A small helical binder on the strand face of glucose-inhibited division protein B

Let's begin with a tryptophan. The target, glucose-inhibited division protein B from Gammaproteobacteria, has only one, and it lies on a strand in the middle of the surface we care about. The chain we worked with may be just one domain of the protein.

Target: MKPLLAAALCTLLLTACGTNSGVVTLETLVDMQNEYHGERVATRGVVRTFEKPRHYWIEDDKLNRVALQPEDQLPALVGRTVRVVGTFSYTPSTGRIITIEQMELEL

That tryptophan is W57. Near it on the strands are the target's F50, H55 and R65, with Y90, T94 and R96 also at the site. Loops supply K52, P53, P92 and S93. So the site offers aromatic surface, several positive charges and some exposed backbone. Every structure here, and every verdict on binding, was computed; nothing was measured.

The binder was a 77-residue, three-helix protein.

Starting design: NNEEEILEMFEQLKEIMKDPDGFSEKFIKEYMKSLAKEVKDSEKFRKIFIDFLKEFLKETDSEVIKKFIEELIQELQ

Here is the predicted structure of the unmutated complex.
Amino acid sequence: MKPLLAAALCTLLLTACGTNSGVVTLETLVDMQNEYHGERVATRGVVRTFEKPRHYWIEDDKLNRVALQPEDQLPALVGRTVRVVGTFSYTPSTGRIITIEQMELEL
Amino acid sequence: NNEEEILEMFEQLKEIMKDPDGFSEKFIKEYMKSLAKEVKDSEKFRKIFIDFLKEFLKETDSEVIKKFIEELIQELQ
């Protein structure tokens, strides 16, 4: 009986810690790109593309933009809003990139 | 079909020029190289592209992009 109560308490603390800290806006990623460099982030945006050369990114309504890689699953998602989890990076040369770990369509 | 793609690429270049910080230096270079290949055999489109490149020189603060554009204009002329 006592171990089950302690396990439940620890689970609740982990859930609370994870619910808000992992989701950031595209605006925040752009404004704080150096601070988020190398960090695992969760964010959302509308998938956009150019065809030549092929380039995929997500953007918000203020045109804050972050490129997405790899591109394999992105053609079917153009024009749709996605939630994405991955490692954020920034350099002046390569720009803002999320390397995708998880992605889902947001209805 | 090729002409429609070139015109679409010019429209997309306009979007890039309005927010060059929204795109990496690497991507901008790759984009301009790709467009240069598409227009190289058309005097009409080369002239249009050179005009865009001269405008981009005014819009960018990147010395990397400025040097690249200057070299590209020389090659297109």
């Amino acid at each position: 009986m006592k171990p089950l109560l302690a396990a439940a308490l620890c689970t609740l603390l982990l859930t609370a810690c994870g619910t808000n800290s992992g989701v950031v806006t595209l605006e925040t990623l752009v404004d704080m790109q150096n601070e988020y460099h190398g960090e695992r982030v969760a964010t959302r945006g509308v998938v956009r593309t150019f065809e030549k050369p092929r380039h995929y990114w997500i953007e918000d309504d203020k045109l804050n933009r972050v490129a997405l890689q790899p591109e394999d699953q992105l053609p079917a998602l153009v024009g749709r809003t996605v939630r994405v989890v991955g490692t954020f990076s920034y350099t002046p040369s390569t720009g803002r990139i999320i390397t995708i770990e998880q992605m889902e369509l947001e209805l | 079909n090729n002409e429609e793609e070139i015109l679409e690429m010019f429209e997309q270049l306009k979007e890039i020029m309005k927010d060059p910080d929204g795109f990496s230096e690497k991507f901008i270079k790759e984009y301009m190289k790709s467009l240069a290949k598409e227009v190289k055999d058309s005097e009409k489109f080369r002239k249009i592209f050179i005009d865009f490149l001269k405008e981009f020189l005014k819009e960018t603060d990147s010395e990397v992009i400025k040097k690249f554009i200057e070299e590209l204009i020389q090659e297109l002329q």

In its model, helix 1 laid M9, Q12, E15 and I16 along the target's K52 and F50. The loop after it placed D19 and D21 by the target's arginines and F23 among F50, H55, W57 and R65. Helix 2 brought E25, F27 and Y31 to the target's S93 and P53.

The first mutant had four changes: M9D, F23N, S24Y and E30W. In the binder, M9 had packed against the target's K52, F23 had filled the aromatic patch, S24 had touched T94, and E30 had only grazed P53. This mutant was expected to be a much weaker binder. The model found no placement it could trust, so there were no new contacts to read. Replacing the large, greasy F23 with a small polar asparagine probably hurt, though four changes came together.

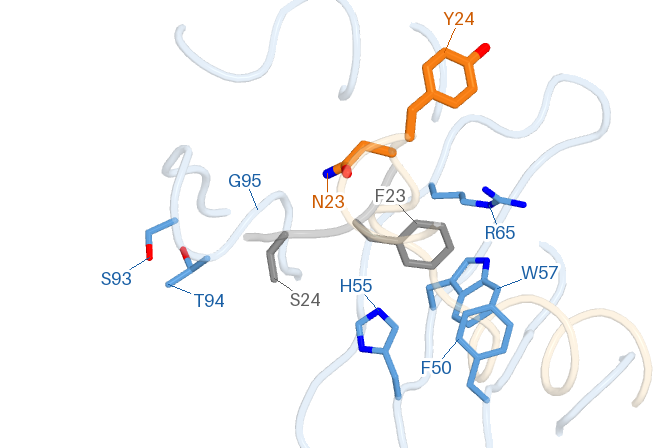
S24Y and F23N laid onto the earlier design's pose, old side chains gray and new ones orange, with the target's F50, H55, W57, R65, S93, T94 and G95 in blue. Throughout, dashed lines are the polar contacts of just the one model drawn; only those that persist from model to model count as bonds in the text.

Next came E15I with G22A, again on the starting design. Binder E15 had paired with the target's R48 and R65 and leaned on F50, but it also sat near the target's E59, a like charge. G22, in the loop, made only slight contact with R65 and R96. The mutant was expected to bind about as well as its parent, so the best design so far stayed put. I15 kept F50 and A22 gained R65. Perhaps the lost salt bridges and the relief from E59 roughly cancelled.

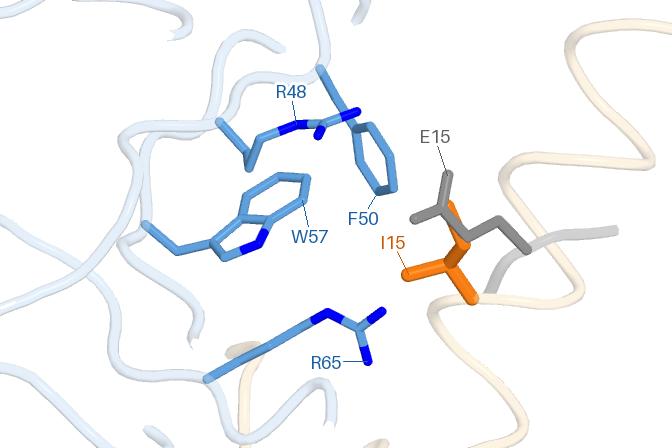
E15I beside the target's R48, F50, W57 and R65.

The third mutant combined Y31F, S34H, D41G and E59V. On helix 2, Y31 had packed on the target's K52 and P53, and S34 had brushed both. The binder's own D41 and E59 touched nothing steadily. Predicted binding came out weaker. F31 kept P53 but let go of K52, which H34 now covered, while binder E15 lost its salt bridge with R48. That lost charge pair may have contributed, but the contacts don't single out a cause.

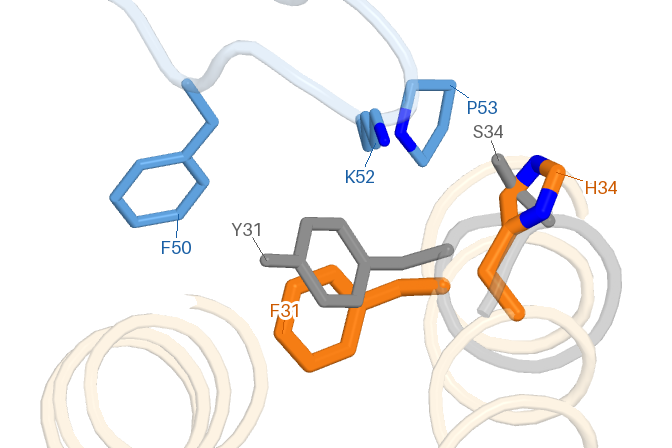
Y31F and S34H near the target's F50, K52 and P53.

Then M9K and E25S. M9 had rested on the target's K52; E25, at the start of helix 2, had packed on P92 and S93 and shared a backbone hydrogen bond with S93. This one, too, was expected to be a weaker binder. The whole pose shifted. K9 held nothing steadily, while S25 used its side chain to reach the backbone of S93 and paired backbone to backbone with T94. A lysine facing the target's K52 likely met repulsion, though E25S may share the blame.

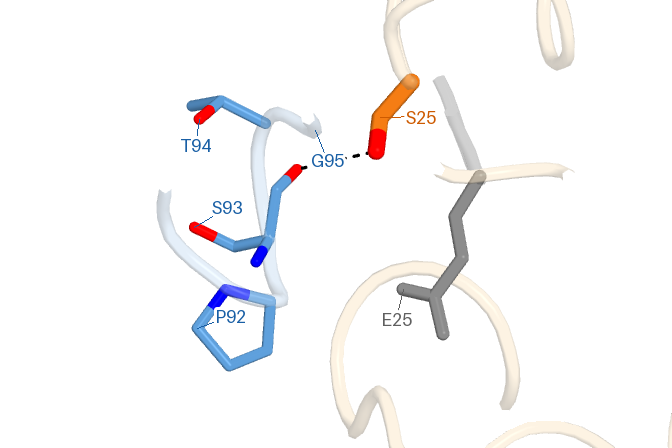
E25S beside the target's P92, S93, T94 and G95.

A single change followed: K26Y. K26 had contributed only its backbone, hydrogen bonded to the backbone of the target's S93. The change was expected to make a weaker binder. Y26 had no steady contact with the target, and binder E15 lost its hold on R48 and F50. The larger aromatic side chain probably disturbed a position whose value lay in its backbone.

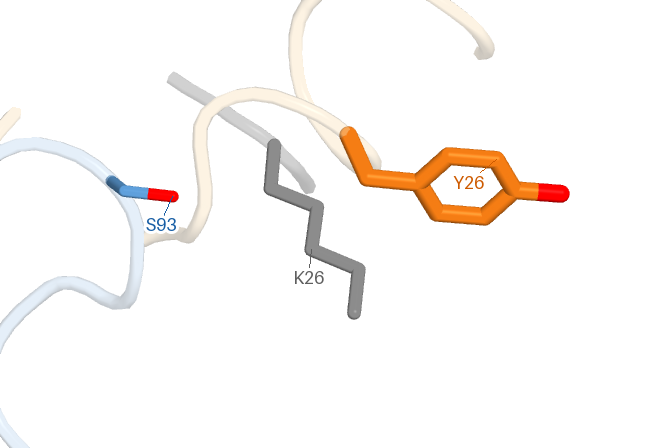
K26Y near the target's S93.

Four changes came next: Q12E, L13F, E15I and E25Y. Q12 had packed on the target's F50, L13 had faced away from steady contact, and E15 and E25 had the roles already described. The prediction was a much weaker binder. No trustworthy placement emerged, so the contacts can't explain the result. One plausible cost is a charged E12 set against the greasy ring of F50.

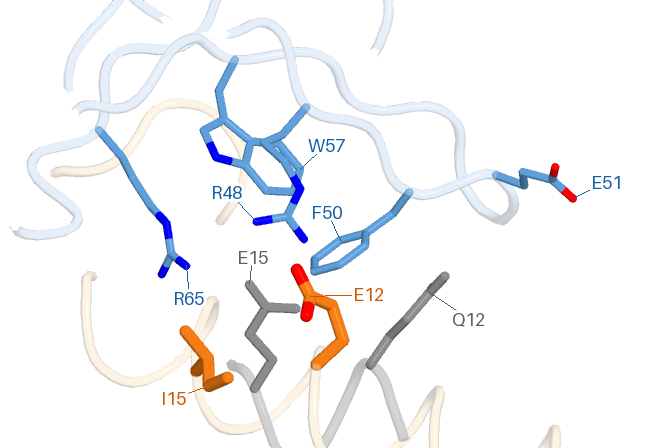
E15I and Q12E laid onto the earlier design's pose, with the target's R48, F50, E51, W57 and R65.

In the following mutant, D19W and E38Y replaced two acids. Binder D19 had made a salt bridge with the target's R65, and E38, far along helix 2, had made one with K52. Much weaker binding was predicted. W19 packed on the target's L63 and Y38 on K52, but both salt bridges were gone, as was the one between binder D21 and R96. Losing negative charge opposite a positive surface is the likely reason.

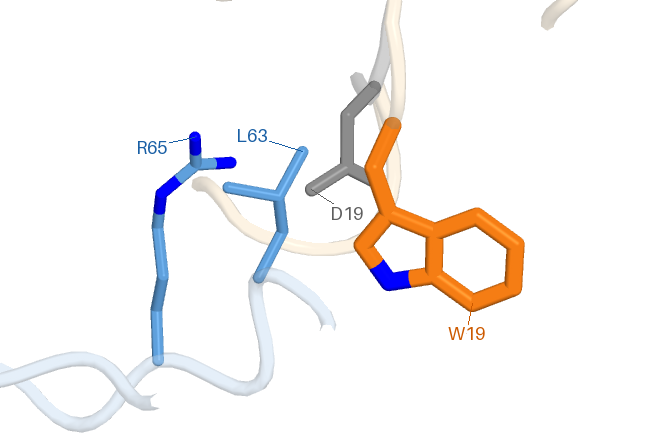
D19W beside the target's L63 and R65.

E15L, F23I, E25N and F27H arrived together. Besides the contacts of E15, F23 and E25, this touched F27, which had packed on the target's F50, P53 and H55 from helix 2. The mutant was expected to be far weaker. Again the model offered no dependable pose. Two phenylalanines had gone from a site rich in aromatic surface, which may be what cost most, but the mix doesn't let us separate them.

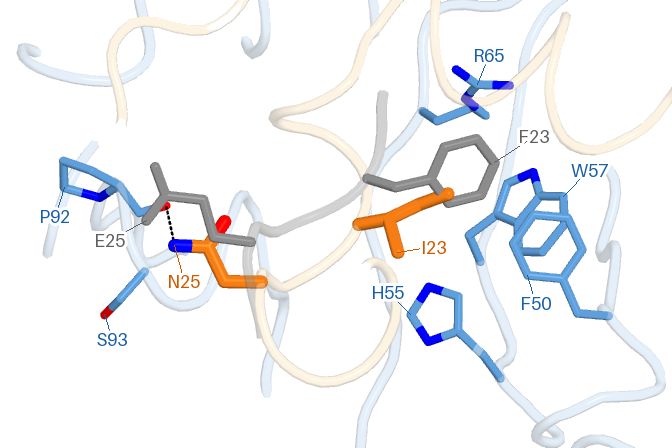
F23I and E25N near the target's F50, H55, W57, R65, P92 and S93.

Another group was Q12F, D21G, E25F and F27Y. Here D21 mattered as well: it had met the target's R96 through both a salt bridge and its backbone. Weaker binding was the forecast. F12 packed on F50 and W57, F25 on S93, and Y27 on P53 and H55, while G21 kept only a backbone pairing with R96. The pose moved, too. Removing the acid at 21 could explain the loss, but no single change can be judged here.

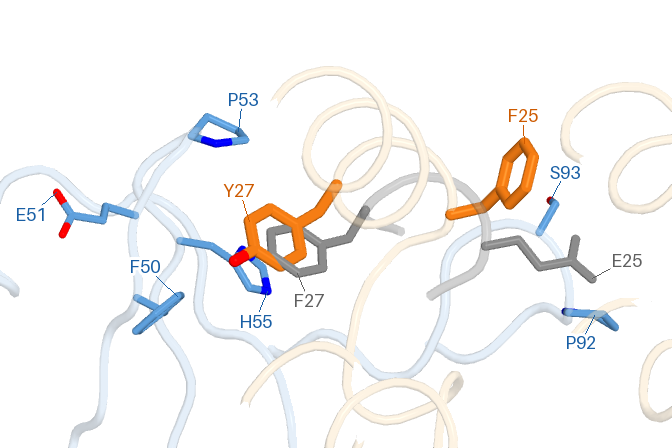
F27Y and E25F with the target's F50, E51, P53, H55, P92 and S93.

Then F27Y appeared alone, on the same starting design, where F27 had packed on the target's F50, P53 and H55. This time the mutant was expected to be a stronger binder, and it became the best design so far. Y27 kept all three packing contacts and added a side-chain hydrogen bond to the backbone of P53. That extra polar contact, at no cost in packing, is the likely reason.

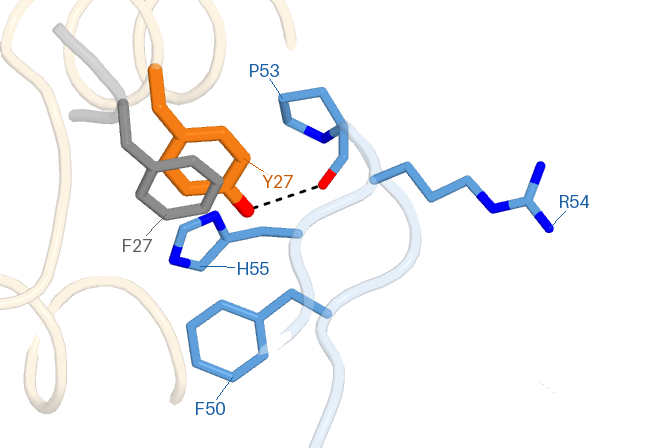
F27Y beside the target's F50, P53, R54 and H55.

With Y27 carried forward, the next pair was E15M and Y31F. E15 now packed on the target's F50 and R65 and paired with R65, still near the like charge of E59; Y31 packed on K52 and P53. A stronger binder was expected once more, and both changes were kept. M15 packed on W57 and R65, and F31 on F50 and P53. Taking a negative charge away from the target's E59 may have helped, though the two changes can't be separated.

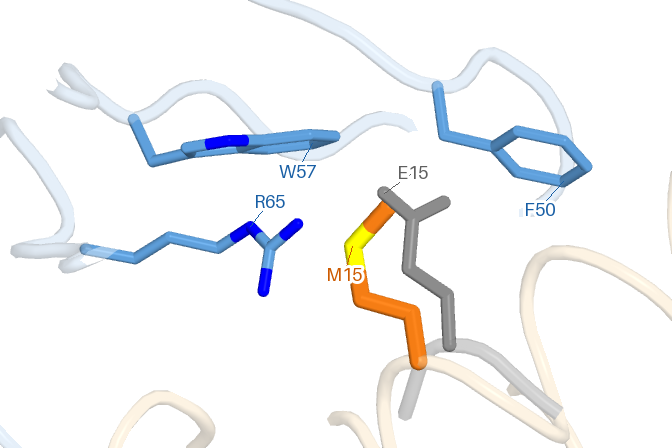
E15M near the target's F50, W57 and R65.

On this new best, a mutant carried Q12V, F23S, S24T and Y27F. Q12 packed on the target's F50, F23 on H55, S24 on T94, and Y27 on P53 and H55 with its hydrogen bond to the backbone of P53. It was expected to bind far more weakly. No reliable pose came back. Shrinking F23 to serine would strip away greasy surface, and Y27F would remove a hydrogen bond; either could matter.

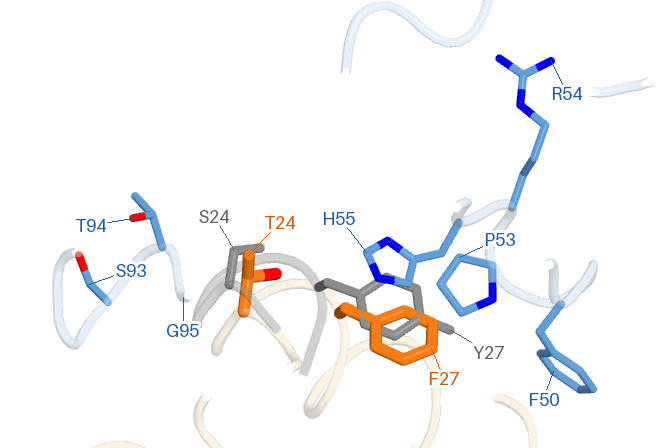
Y27F and S24T with the target's F50, P53, R54, H55, S93, T94 and G95.

E25F and Y27F were next. E25 still packed on the target's S93 and shared its backbone hydrogen bond, and Y27 was as just described. The predicted drop was large. F25 kept the backbone pairing but not the packing. F27 packed on F50, P53 and H55, and several neighbors even gained contact with F50. What was missing was the hydrogen bond to P53, a likely part of the loss.

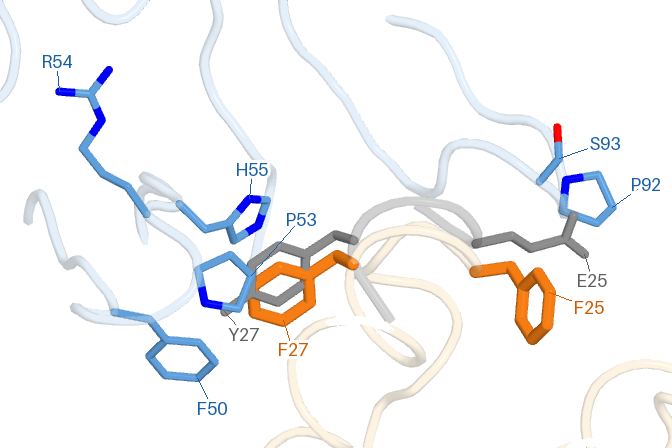
Y27F and E25F beside the target's F50, P53, R54, H55, P92 and S93.

Four changes then came at once: E8K, Q12H, G22A and E38D. E8 barely met the target's F50, Q12 packed on F50, G22 lightly touched H55, A67 and R96, and E38 was only close to K52. This mutant was expected to be a stronger binder, and all four changes went into the best design so far. H12 covered both F50 and W57, and D38 formed a salt bridge with K52. K8 and A22 still made only light contact. The aromatic ring at 12 and the charge pair at 38 are reasonable candidates for the gain, not proven ones.

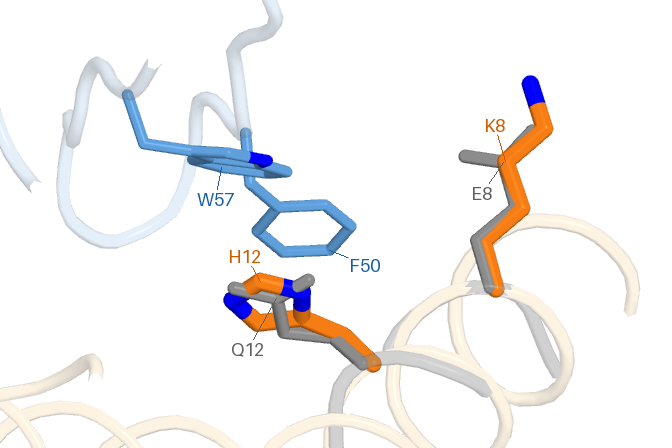
Q12H and E8K near the target's F50 and W57.

From there, D21E, A22V, E25H and F31Y were combined. D21 now hydrogen bonded to the target's Q33 and Y90 and paired by backbone with R96; A22 sat lightly among H55, R65, A67 and R96; E25 held S93; F31 packed on F50 and P53. Much weaker binding was expected. Yet E21 kept its bonds and added a salt bridge with R96, V22 packed on R65, V66 and A67, H25 reached P92 and S93, and Y31 regained K52. Binder M9 did lose F50 and K52, but the contacts don't account for so large a fall.

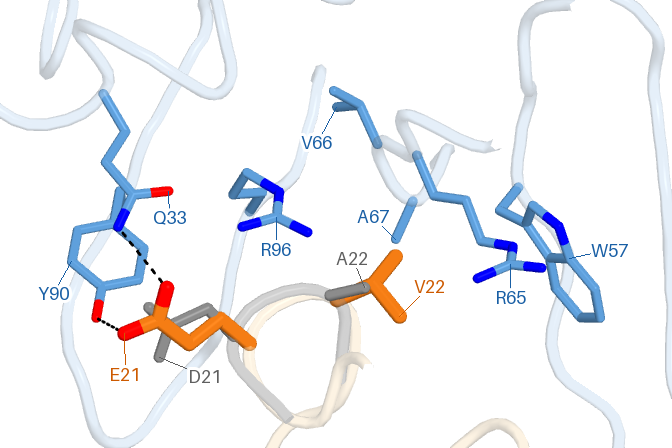
D21E and A22V with the target's Q33, W57, R65, V66, A67, Y90 and R96.

A22P and Y27E followed, changing the lightly touching alanine and the tyrosine bonded to P53. Predicted affinity fell sharply. P22 packed on the target's R65 and R96, and E27 still packed on P53 and H55, but the hydrogen bond to the P53 backbone had vanished. Trading an aromatic ring for a charged chain there probably hurt, though P22 may have done harm as well.

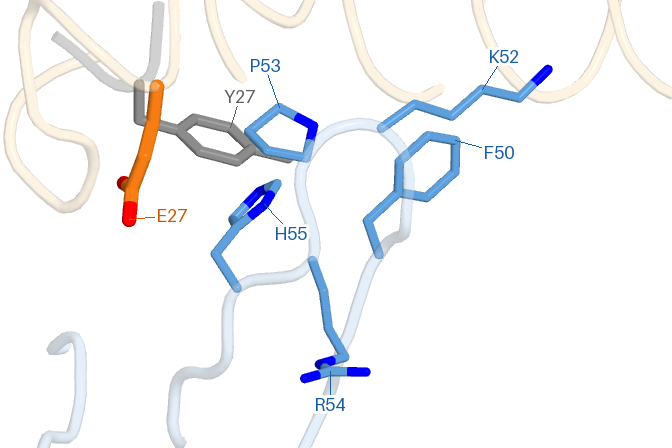
Y27E beside the target's F50, K52, P53, R54 and H55.

K8S stood alone. K8 only skimmed the target's F50. The mutant was expected to bind about equally well, and the best design so far was unchanged. S8 skimmed F50 in the same way, so a position with so little contact probably has little say.

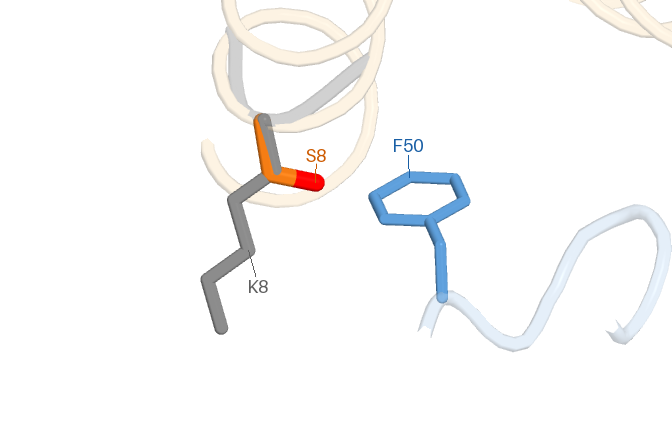
K8S near the target's F50.

M9Q, S24P, Y27N and E30N came as a set. M9 packed on the target's F50 and K52, S24 on T94, Y27 on P53 and H55 with its hydrogen bond, and E30 scarcely met P53. This was expected to be a weaker binder. Q9 kept F50 only, P24 moved to A67 and I97, N27 held just H55, and N30 changed little. The smaller, non-aromatic N27 gave up its grip on P53, one likely cause among several.

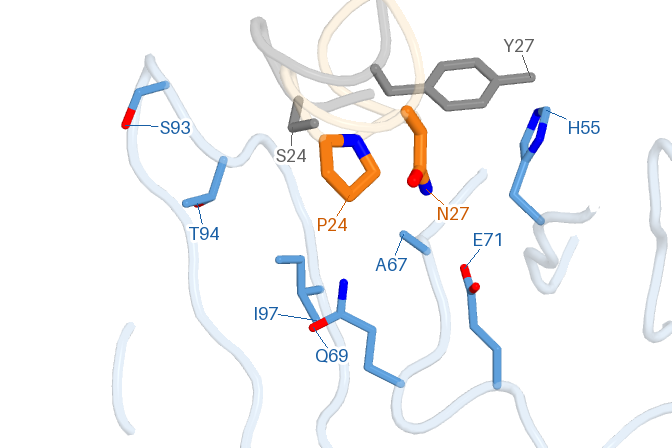
S24P and Y27N with the target's H55, A67, Q69, E71, S93, T94 and I97.

K8D, M15F, D21R and F23L also came together. K8 skimmed F50, M15 packed on W57 and R65, D21 bonded to Q33 and Y90, and F23 packed on H55. Weaker binding was predicted. D8 changed nothing visible, F15 still packed on W57 and R65, and L23 stayed on H55. R21 packed on Y90 and P92 and reached the backbone of P92, but lost Q33. Putting a positive charge near the target's R96 is a likely problem.

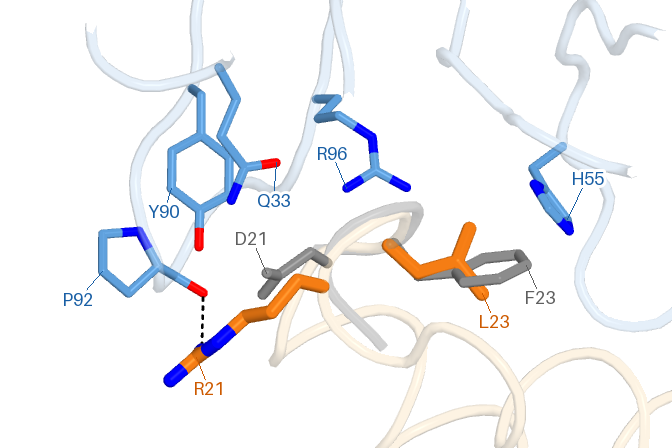
D21R and F23L beside the target's Q33, H55, Y90, P92 and R96.

That leaves the mutant with E8K, Q12H, G22A and E38D as the overall best. With F27Y, E15M and Y31F already in place, it is expected to be a far stronger binder than the starting design.

Final design: NNEEEILKMFEHLKMIMKDPDAFSEKYIKEFMKSLAKDVKDSEKFRKIFIDFLKEFLKETDSEVIKKFIEELIQELQ

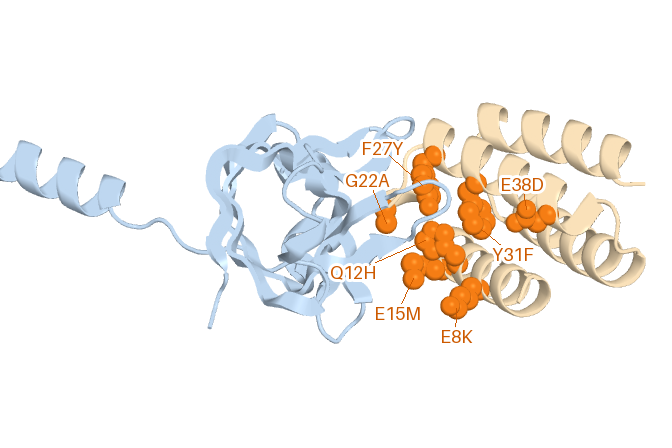
The whole final complex, target pale blue and binder pale orange, with side chains that differ from the start shown as orange spheres.

So what does this target want from a binder, as far as the predictions go? The clearest lesson is at 27. They favor tyrosine, whose ring packs on the target's P53 and H55 while its side chain bonds to the P53 backbone. F27Y won alone, and every mutant that later lost the tyrosine fell back, always with other changes alongside.

Around the target's F50, H55 and W57, the predictions favor greasy or aromatic side chains: M9, H12, M15, F23 and F31. Asparagine, isoleucine, serine and leucine at 23 all appeared in weaker mutants, as did aspartate, lysine and glutamine at 9. Aromatic alone isn't enough, since F12 and F15 also sat in weaker sets. Methionine at 15 came with a gain, while isoleucine there was once neutral.

Toward the positive residues, keep acids: D19 near the target's R96, D21 by Q33, Y90 and R96, and D38 against K52. Avoid a positive charge at 21. Length may matter too, as glutamate at 21 came with a large loss.

At the target's S93, leave K26 alone, since K26Y weakened predicted binding by itself, and keep E25, whose replacements never appeared in a stronger mutant. Keep 22 small: alanine was tolerated, while valine and proline came with large losses. S24 on T94 is best left as serine. Position 8 looks free, at least for serine. Most of these losses came in groups, so treat them as good bets rather than rules.